Side-chain swaps in a nanobody against an SCP2 domain

The site on this target, an SCP2 domain-containing protein from Gammaproteobacteria, poses a mixed chemical problem. Exposed backbone along a β-strand needs hydrogen-bond partners, while nonpolar side chains need cover and lie next to charged lysines. The starting nanobody meets this surface with its CDR3 loop. All structures and outcomes described here come from computation, and none has been measured.

Target sequence: MKMTLLLIALGLKLQANALLDQSFRKKIRHINRIVVIKTADGKHSYSYLFRNNMIFCHPGSNKHATVELIWADPEKALQVMLSNEQLDTFSAMGKGELVIKGNFQDALWFTDIAT

Starting nanobody: DVQLVESGGGLVQAGGSLRVSCAASGRTSSINAVGWFRQAPGKEREFVAAINLRLGRTYYADSVKGRFTISRDSAKNTVYLQMNSLKPEDTAVYYCAATIDEIVGAPRFEQLYNYWGQGTQVTVSS

Predicted starting complex, target first:
Amino acid sequence: MKMTLLLIALGLKLQANALLDQSFRKKIRHINRIVVIKTADGKHSYSYLFRNNMIFCHPGSNKHATVELIWADPEKALQVMLSNEQLDTFSAMGKGELVIKGNFQDALWFTDIAT
Amino acid sequence: DVQLVESGGGLVQAGGSLRVSCAASGRTSSINAVGWFRQAPGKEREFVAAINLRLGRTYYADSVKGRFTISRDSAKNTVYLQMNSLKPEDTAVYYCAATIDEIVGAPRFEQLYNYWGQGTQVTVSS
């Protein structure tokens, strides 16, 4: 589905940035974090592992996640994530469309590097 | 671990009021949020109200906003749901839930909660 493709594409974008963008590599240097993006209905989840200055991804959740970004609705998640605007993400949290579980600073960092 | 026990359910006429309680025991200092959910016969369980204990914020489903109030008594490790202006469609088993995870945003999704009570029946007659 479109949500699953978006989550995979985000993983590919982050991995490409890690290889090709020196400024991005500085942002992930010495980072050891696991971020999960998922939907509240349990139908979509994807894990992004930042380790050893590299990024690994797998479908599904990860019990060692430092933070989870939980979207109420896949369509709203698509709209906000495709906008590439951090303010849209903050607005979604205020509206209850996105809930952060875990380390909030890791969520802020992730939204910054993913934009 | 955390144990949750609901009480205060019962039968009430439409327009009336009822207060249900959620008493927590065990490692209660680890609780970051408490939520109330309800399940009517033949329906899926739905979010009613929550309180984020770290932030002090309260959240309500649209269907109960203005009629229900969630509050806490830290000394008793108890969270209350005051239900006013009750309607027959409020009839359900009301479940208390707690999470020990840090939450930012409205804690309205069931998967956020680690511990659940047994539920208390609220019946609103017309």

Residues are numbered sequentially along each chain, not by an antibody scheme. Every swap is in the nanobody, in CDR3 unless stated otherwise. Each step is made on, and compared with, the best design so far, called the reference.

Step 1. Glu102Tyr replaces a residue that rests against target Gly102 and shares a backbone-to-backbone hydrogen bond with it. The ranking is essentially unchanged, and the starting design remains the reference. Tyrosine keeps the hydrogen bond but loses the packing, which suggests that this position works mainly through its backbone.

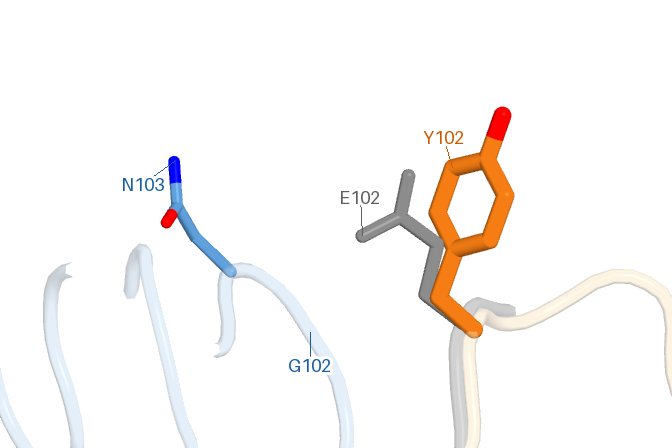
Glu102Tyr near target Gly102 and Asn103, with the old side chain gray, the new one orange and target residues blue. Here and below, any dashes link polar atoms that lie close in one sampled model; a bond that most other predictions lack is treated as absent in the text.

Step 2. Val104Trp + Ala106Pro changes a valine that pairs with the backbone of target Ile100 and packs against target Ile100 and Phe104, and an alanine that grazes target Gly96 and Val99. The pair is predicted to improve binding and becomes the reference. Trp104 keeps the valine's contacts and adds a hydrogen bond to the backbone of target Gly102, while Pro106 settles against Gly96. The indole's hydrogen-bond donor or proline's stiffening of the loop could each help, and their shares cannot be separated.

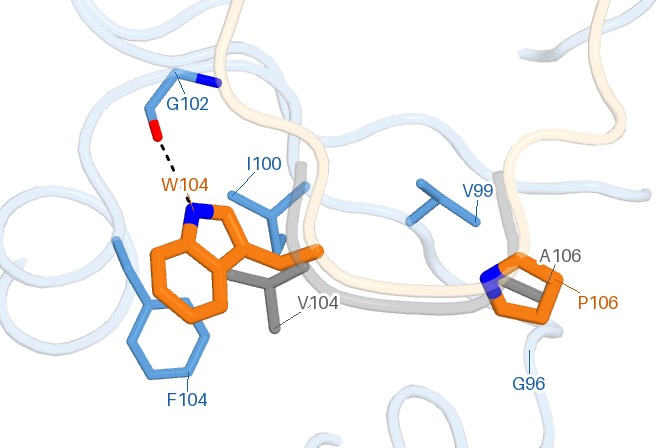
Val104Trp + Ala106Pro with target Gly96, Ile100, Gly102 and Phe104.

Step 3. Asp101Asn + Ile103Leu alters two residues that lie against target Lys101, the aspartate also forming a salt bridge with it. The design ranks lower and is set aside. Both new side chains still touch the lysine, but neutral asparagine cannot form the salt bridge. The lost charge, leucine's different shape or both may be responsible.

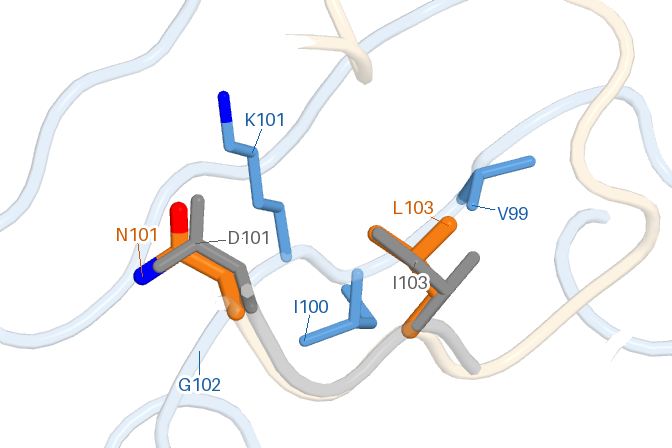
Asp101Asn + Ile103Leu beside target Lys101.

Step 4. Ile103His + Trp104Asn replaces the isoleucine on target Lys101 and the tryptophan on target Ile100 and Phe104. The design ranks far lower, and no reliable bound arrangement emerges, so there are no new contacts to read. Making both neighbors polar plausibly removes nonpolar cover where the two backbones pair.

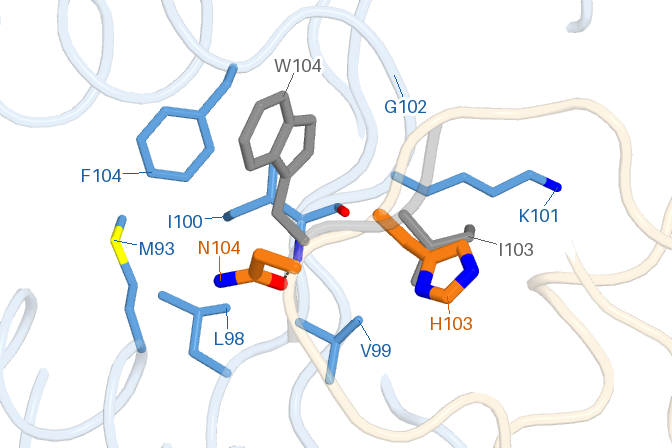
Ile103His + Trp104Asn with target Ile100, Lys101 and Phe104.

Step 5. Gln111Thr shortens a residue that touches target Ala40 and hydrogen-bonds to the backbone of target Thr39 and Ala40, while its own backbone bonds to target Lys101. The swap is predicted to stabilize the complex and is carried forward. Thr111 keeps the Lys101 bond and trades the other contacts for a hydrogen bond to target Lys38 and packing against Lys38 and Ile70. Its hydroxyl and methyl groups probably suit a spot where an amine adjoins nonpolar surface.

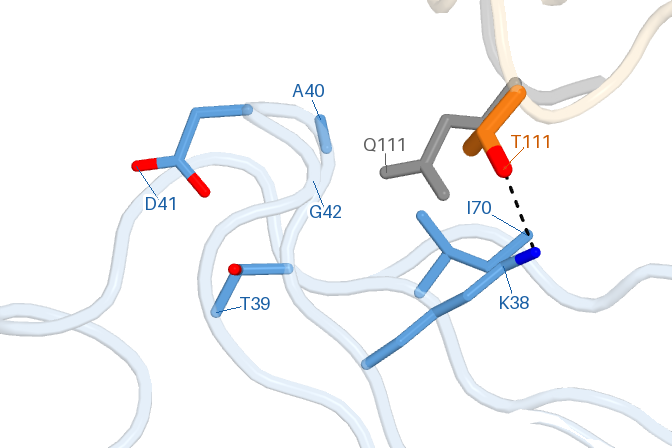
Gln111Thr with target Lys38, Thr39, Ala40 and Ile70.

Step 6. Trp104Val + Gly105Ser restores valine in place of the tryptophan on target Ile100 and Phe104, and adds a side chain to a glycine that only brushes target Val99. This is computed to be strongly unfavorable, and the complex cannot be placed with confidence. Because valine was compatible with the starting interface, suspicion falls on serine. The loop may need glycine's small size or backbone freedom here.

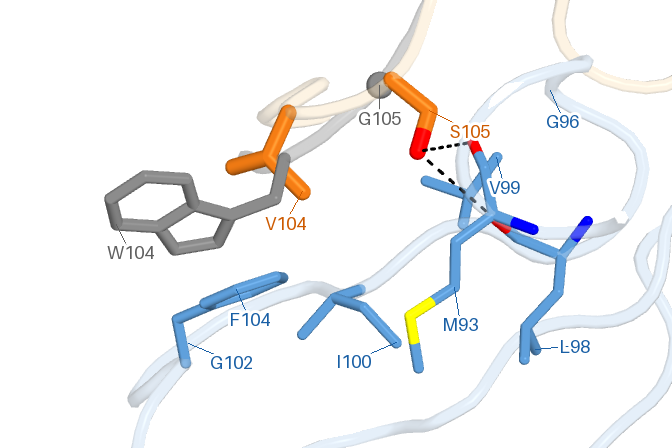
Trp104Val + Gly105Ser near target Val99, Ile100 and Phe104.

Step 7. Ile103Phe + Gly105Thr enlarges both the residue on target Lys101 and the glycine near target Val99. The result ranks far below the reference, again without a dependable bound structure. A second poor outcome without Gly105 fits a need for glycine, although the aromatic ring at 103 could also be the cause.

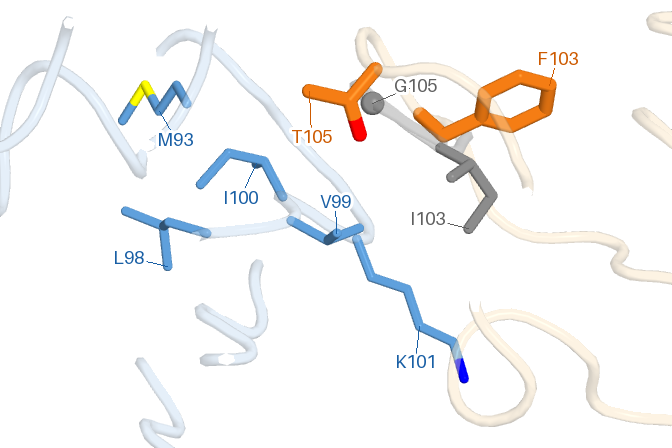
Ile103Phe + Gly105Thr near target Val99 and Lys101.

Step 8. Phe109Val + Thr111Arg changes the ring that covers target Ala40, Ile70, Ala72 and Val99, and the threonine bonded to target Lys38 and Lys101. Binding is predicted to be severely impaired, and the nanobody's position becomes uncertain. Valine is probably too small for the nonpolar patch, and arginine would bring positive charge close to the lysines. Either could account for the loss.

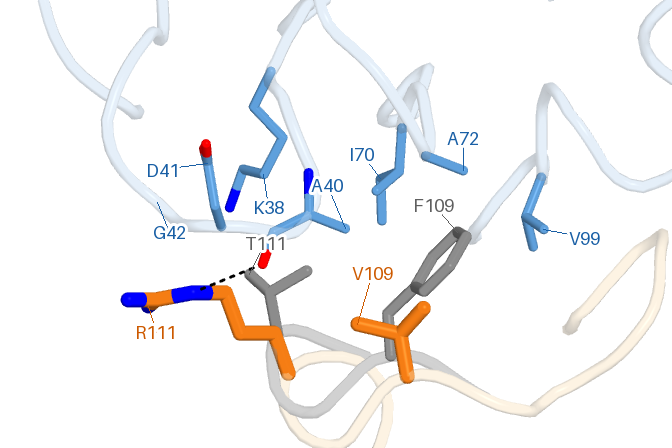
Phe109Val + Thr111Arg with target Lys38, Ala40, Ile70, Ala72 and Val99.

Step 9. Glu102His + Ile103Tyr changes the backbone partner of target Gly102 and the isoleucine on target Lys101. The pair is predicted to destabilize the complex greatly. His102 retains the backbone bond, but Tyr103 makes only glancing contact with target Ile100 and Lys101, and nanobody Leu112 loses its packing on target Ile70. Since position 102 accepted a ring in step 1, Tyr103 is the likelier cause.

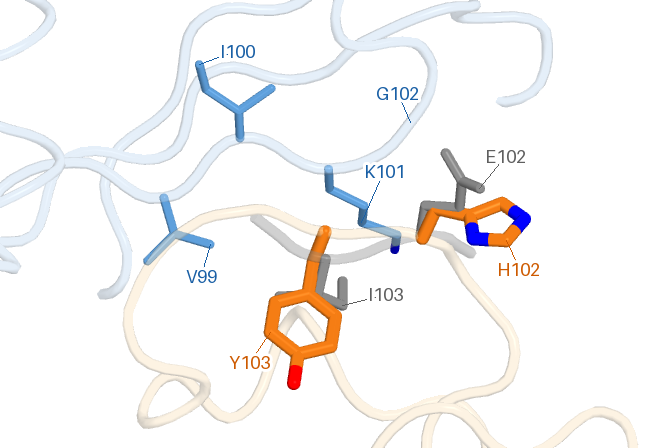
Glu102His + Ile103Tyr with target Ile100, Lys101 and Gly102.

Step 10. Ile103Ala + Trp104Tyr shrinks the residue on target Lys101 and exchanges the ring that contacts target Ile100, Gly102 and Phe104. The variant is predicted to bind much more weakly. Ala103 hardly reaches the strand, and Tyr104 keeps the Ile100 and Phe104 contacts but lacks the Gly102 bond. Nanobody Phe109 gains contact with target Trp71, while Thr111 loses its Lys38 packing and Lys101 bond, suggesting that the loop shifts as a whole.

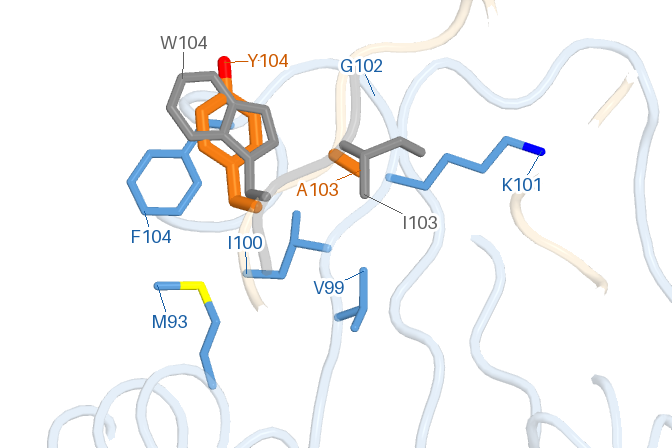
Ile103Ala + Trp104Tyr with target Ile100, Lys101, Gly102 and Phe104.

Step 11. Phe109Pro removes the aromatic ring from target Ala40, Ile70, Ala72 and Val99. On its own, the swap ranks far lower. Proline touches the same patch except for Ala72, and the backbone of nanobody Thr111 no longer bonds to target Lys101. The patch appears to need a larger side chain, and proline may also distort the loop.

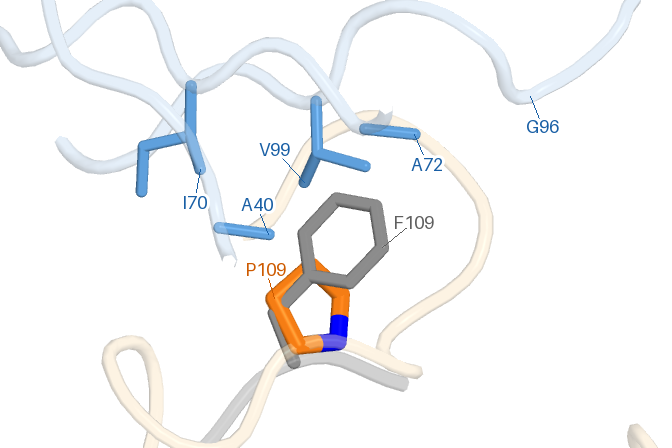
Phe109Pro with target Ala40, Ile70, Ala72 and Val99.

Step 12. Ile103Leu, now alone, replaces the residue on target Lys101 with its isomer. The swap is computed to be unfavorable. Leucine still packs there and nanobody Phe109 gains target Trp71, but Thr111 loses its contacts with target Lys38 and Ile70. Isoleucine's branch at the β-carbon may help hold the loop in an extended shape. Leucine could therefore explain step 3, leaving the salt bridge's value unresolved.

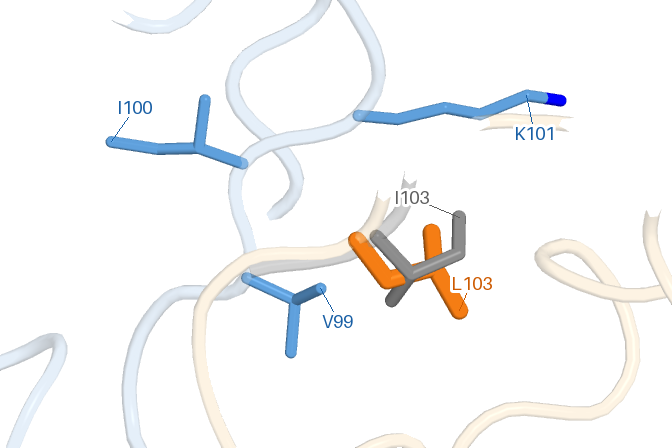
Ile103Leu beside target Val99, Ile100 and Lys101.

Step 13. Phe109Leu + Thr111Ser trims the ring on the nonpolar patch and the threonine against target Lys38 and Ile70. The design falls far down the ranking. Leu109 reaches target Ala40 and Ile70 but not Ala72 or Val99, Ser111 merely skims target Lys101, and nanobody Leu112 leaves Ile70. Both swaps keep the general chemistry while removing bulk, so poorer filling is a likely explanation.

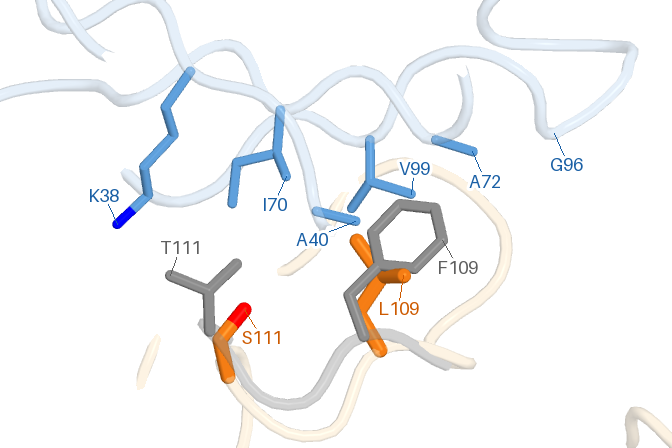
Phe109Leu + Thr111Ser with target Lys38, Ala40, Ile70, Ala72 and Val99.

Step 14. Ile103Val + Trp104Val shrinks the residues on target Lys101 and on target Ile100 and Phe104. Predicted binding is about the same, and the reference stands. Val103 only skirts target Val99 and Ile100, while Val104 keeps the backbone pairing and packing but not the Gly102 bond. Tryptophan is thus dispensable in this combination, and β-branching at 103 may matter more than contact with the lysine.

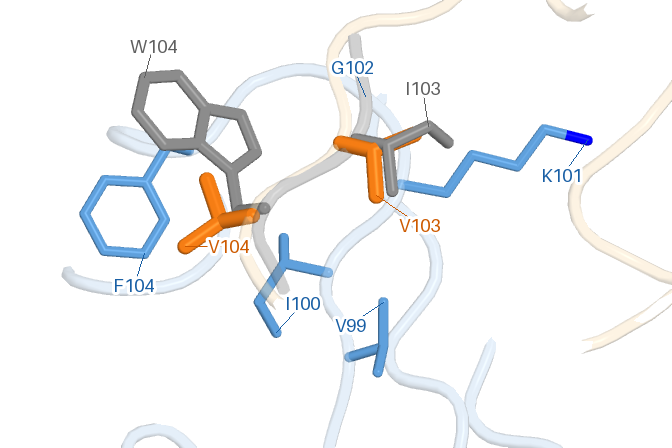
Ile103Val + Trp104Val with target Val99, Ile100, Lys101 and Phe104.

Step 15. Asn32Asp + Ile100Thr changes a CDR1 residue and a CDR3 residue, neither in steady contact with the target. The design is predicted to bind more tightly and becomes the reference. The new residues also stay off the target, although the backbone of nanobody Leu112 gains a hydrogen bond to target Lys101. An indirect effect on loop shape or charge is possible, but the contacts do not identify the cause.

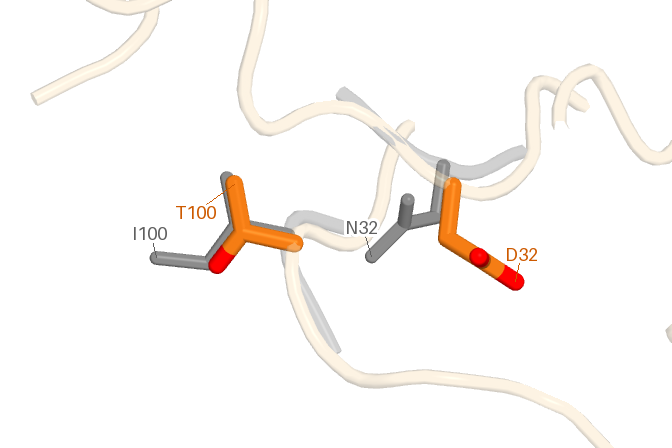
Asn32Asp + Ile100Thr, with no target residue close enough to be drawn.

Step 16. Gly56Asp + Glu102Ile changes a CDR2 glycine with no lasting target contact and the backbone partner of target Gly102. The design ranks lower and is not kept. Asp56 makes no steady contact, and Ile102 preserves the backbone bond. Nanobody Thr111, however, exchanges target Lys38 and Ile70 for a bond to the backbone of Ala40. That shift may explain the loss, but cannot be assigned to either swap.

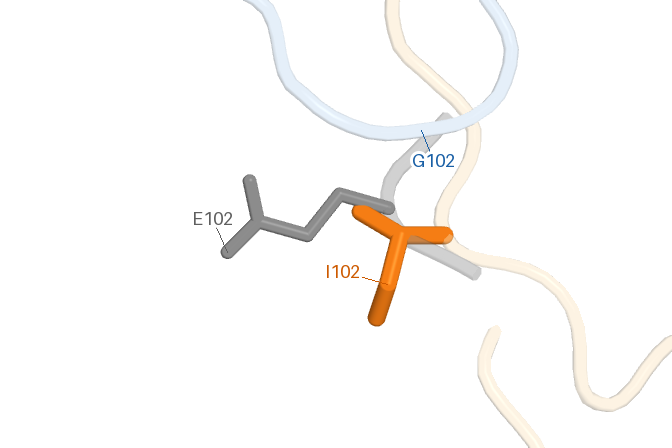
Glu102Ile beside target Gly102.

The best design is the one from step 15, carrying Asn32Asp + Ile100Thr + Val104Trp + Ala106Pro + Gln111Thr. It ranks far higher than the start, and its interface is predicted with confidence.

Final nanobody: DVQLVESGGGLVQAGGSLRVSCAASGRTSSIDAVGWFRQAPGKEREFVAAINLRLGRTYYADSVKGRFTISRDSAKNTVYLQMNSLKPEDTAVYYCAATTDEIWGPPRFETLYNYWGQGTQVTVSS

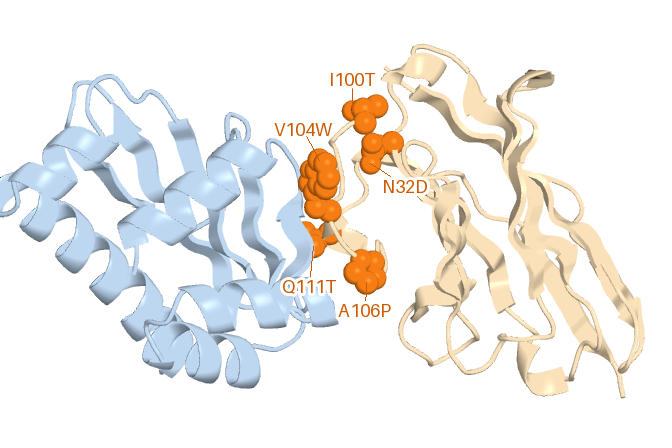
The whole final complex, with the target pale blue, the nanobody pale orange and side chains that differ from the start as orange spheres.

The predictions favor a CDR3 that pairs through nanobody positions 102 and 104 with the backbone of target Gly102 and Ile100. Position 102 accepts glutamate or tyrosine. Position 104 suits a nonpolar side chain over target Ile100 and Phe104, either tryptophan or, alongside Val103, valine. Position 103 appears to need β-branching, and the favored loop continues with Gly105 and with Pro106 against target Gly96.

Further along, the predictions favor phenylalanine at 109 across target Ala40, Ile70, Ala72 and Val99, and threonine at 111 against target Lys38 and Ile70. Nanobody Asp101, Leu112 and Asn114 surround target Lys101 with a salt bridge, packing and hydrogen bonds, though none is tested alone. Asp32 and Thr100 are favored as a pair, away from the interface.

The clearest swaps to avoid are proline at 109 and leucine at 103. Other smaller residues at 109, rings or alanine at 103, asparagine or tyrosine at 104, side chains at 105, and arginine or serine at 111 are also disfavored, on evidence from paired swaps only.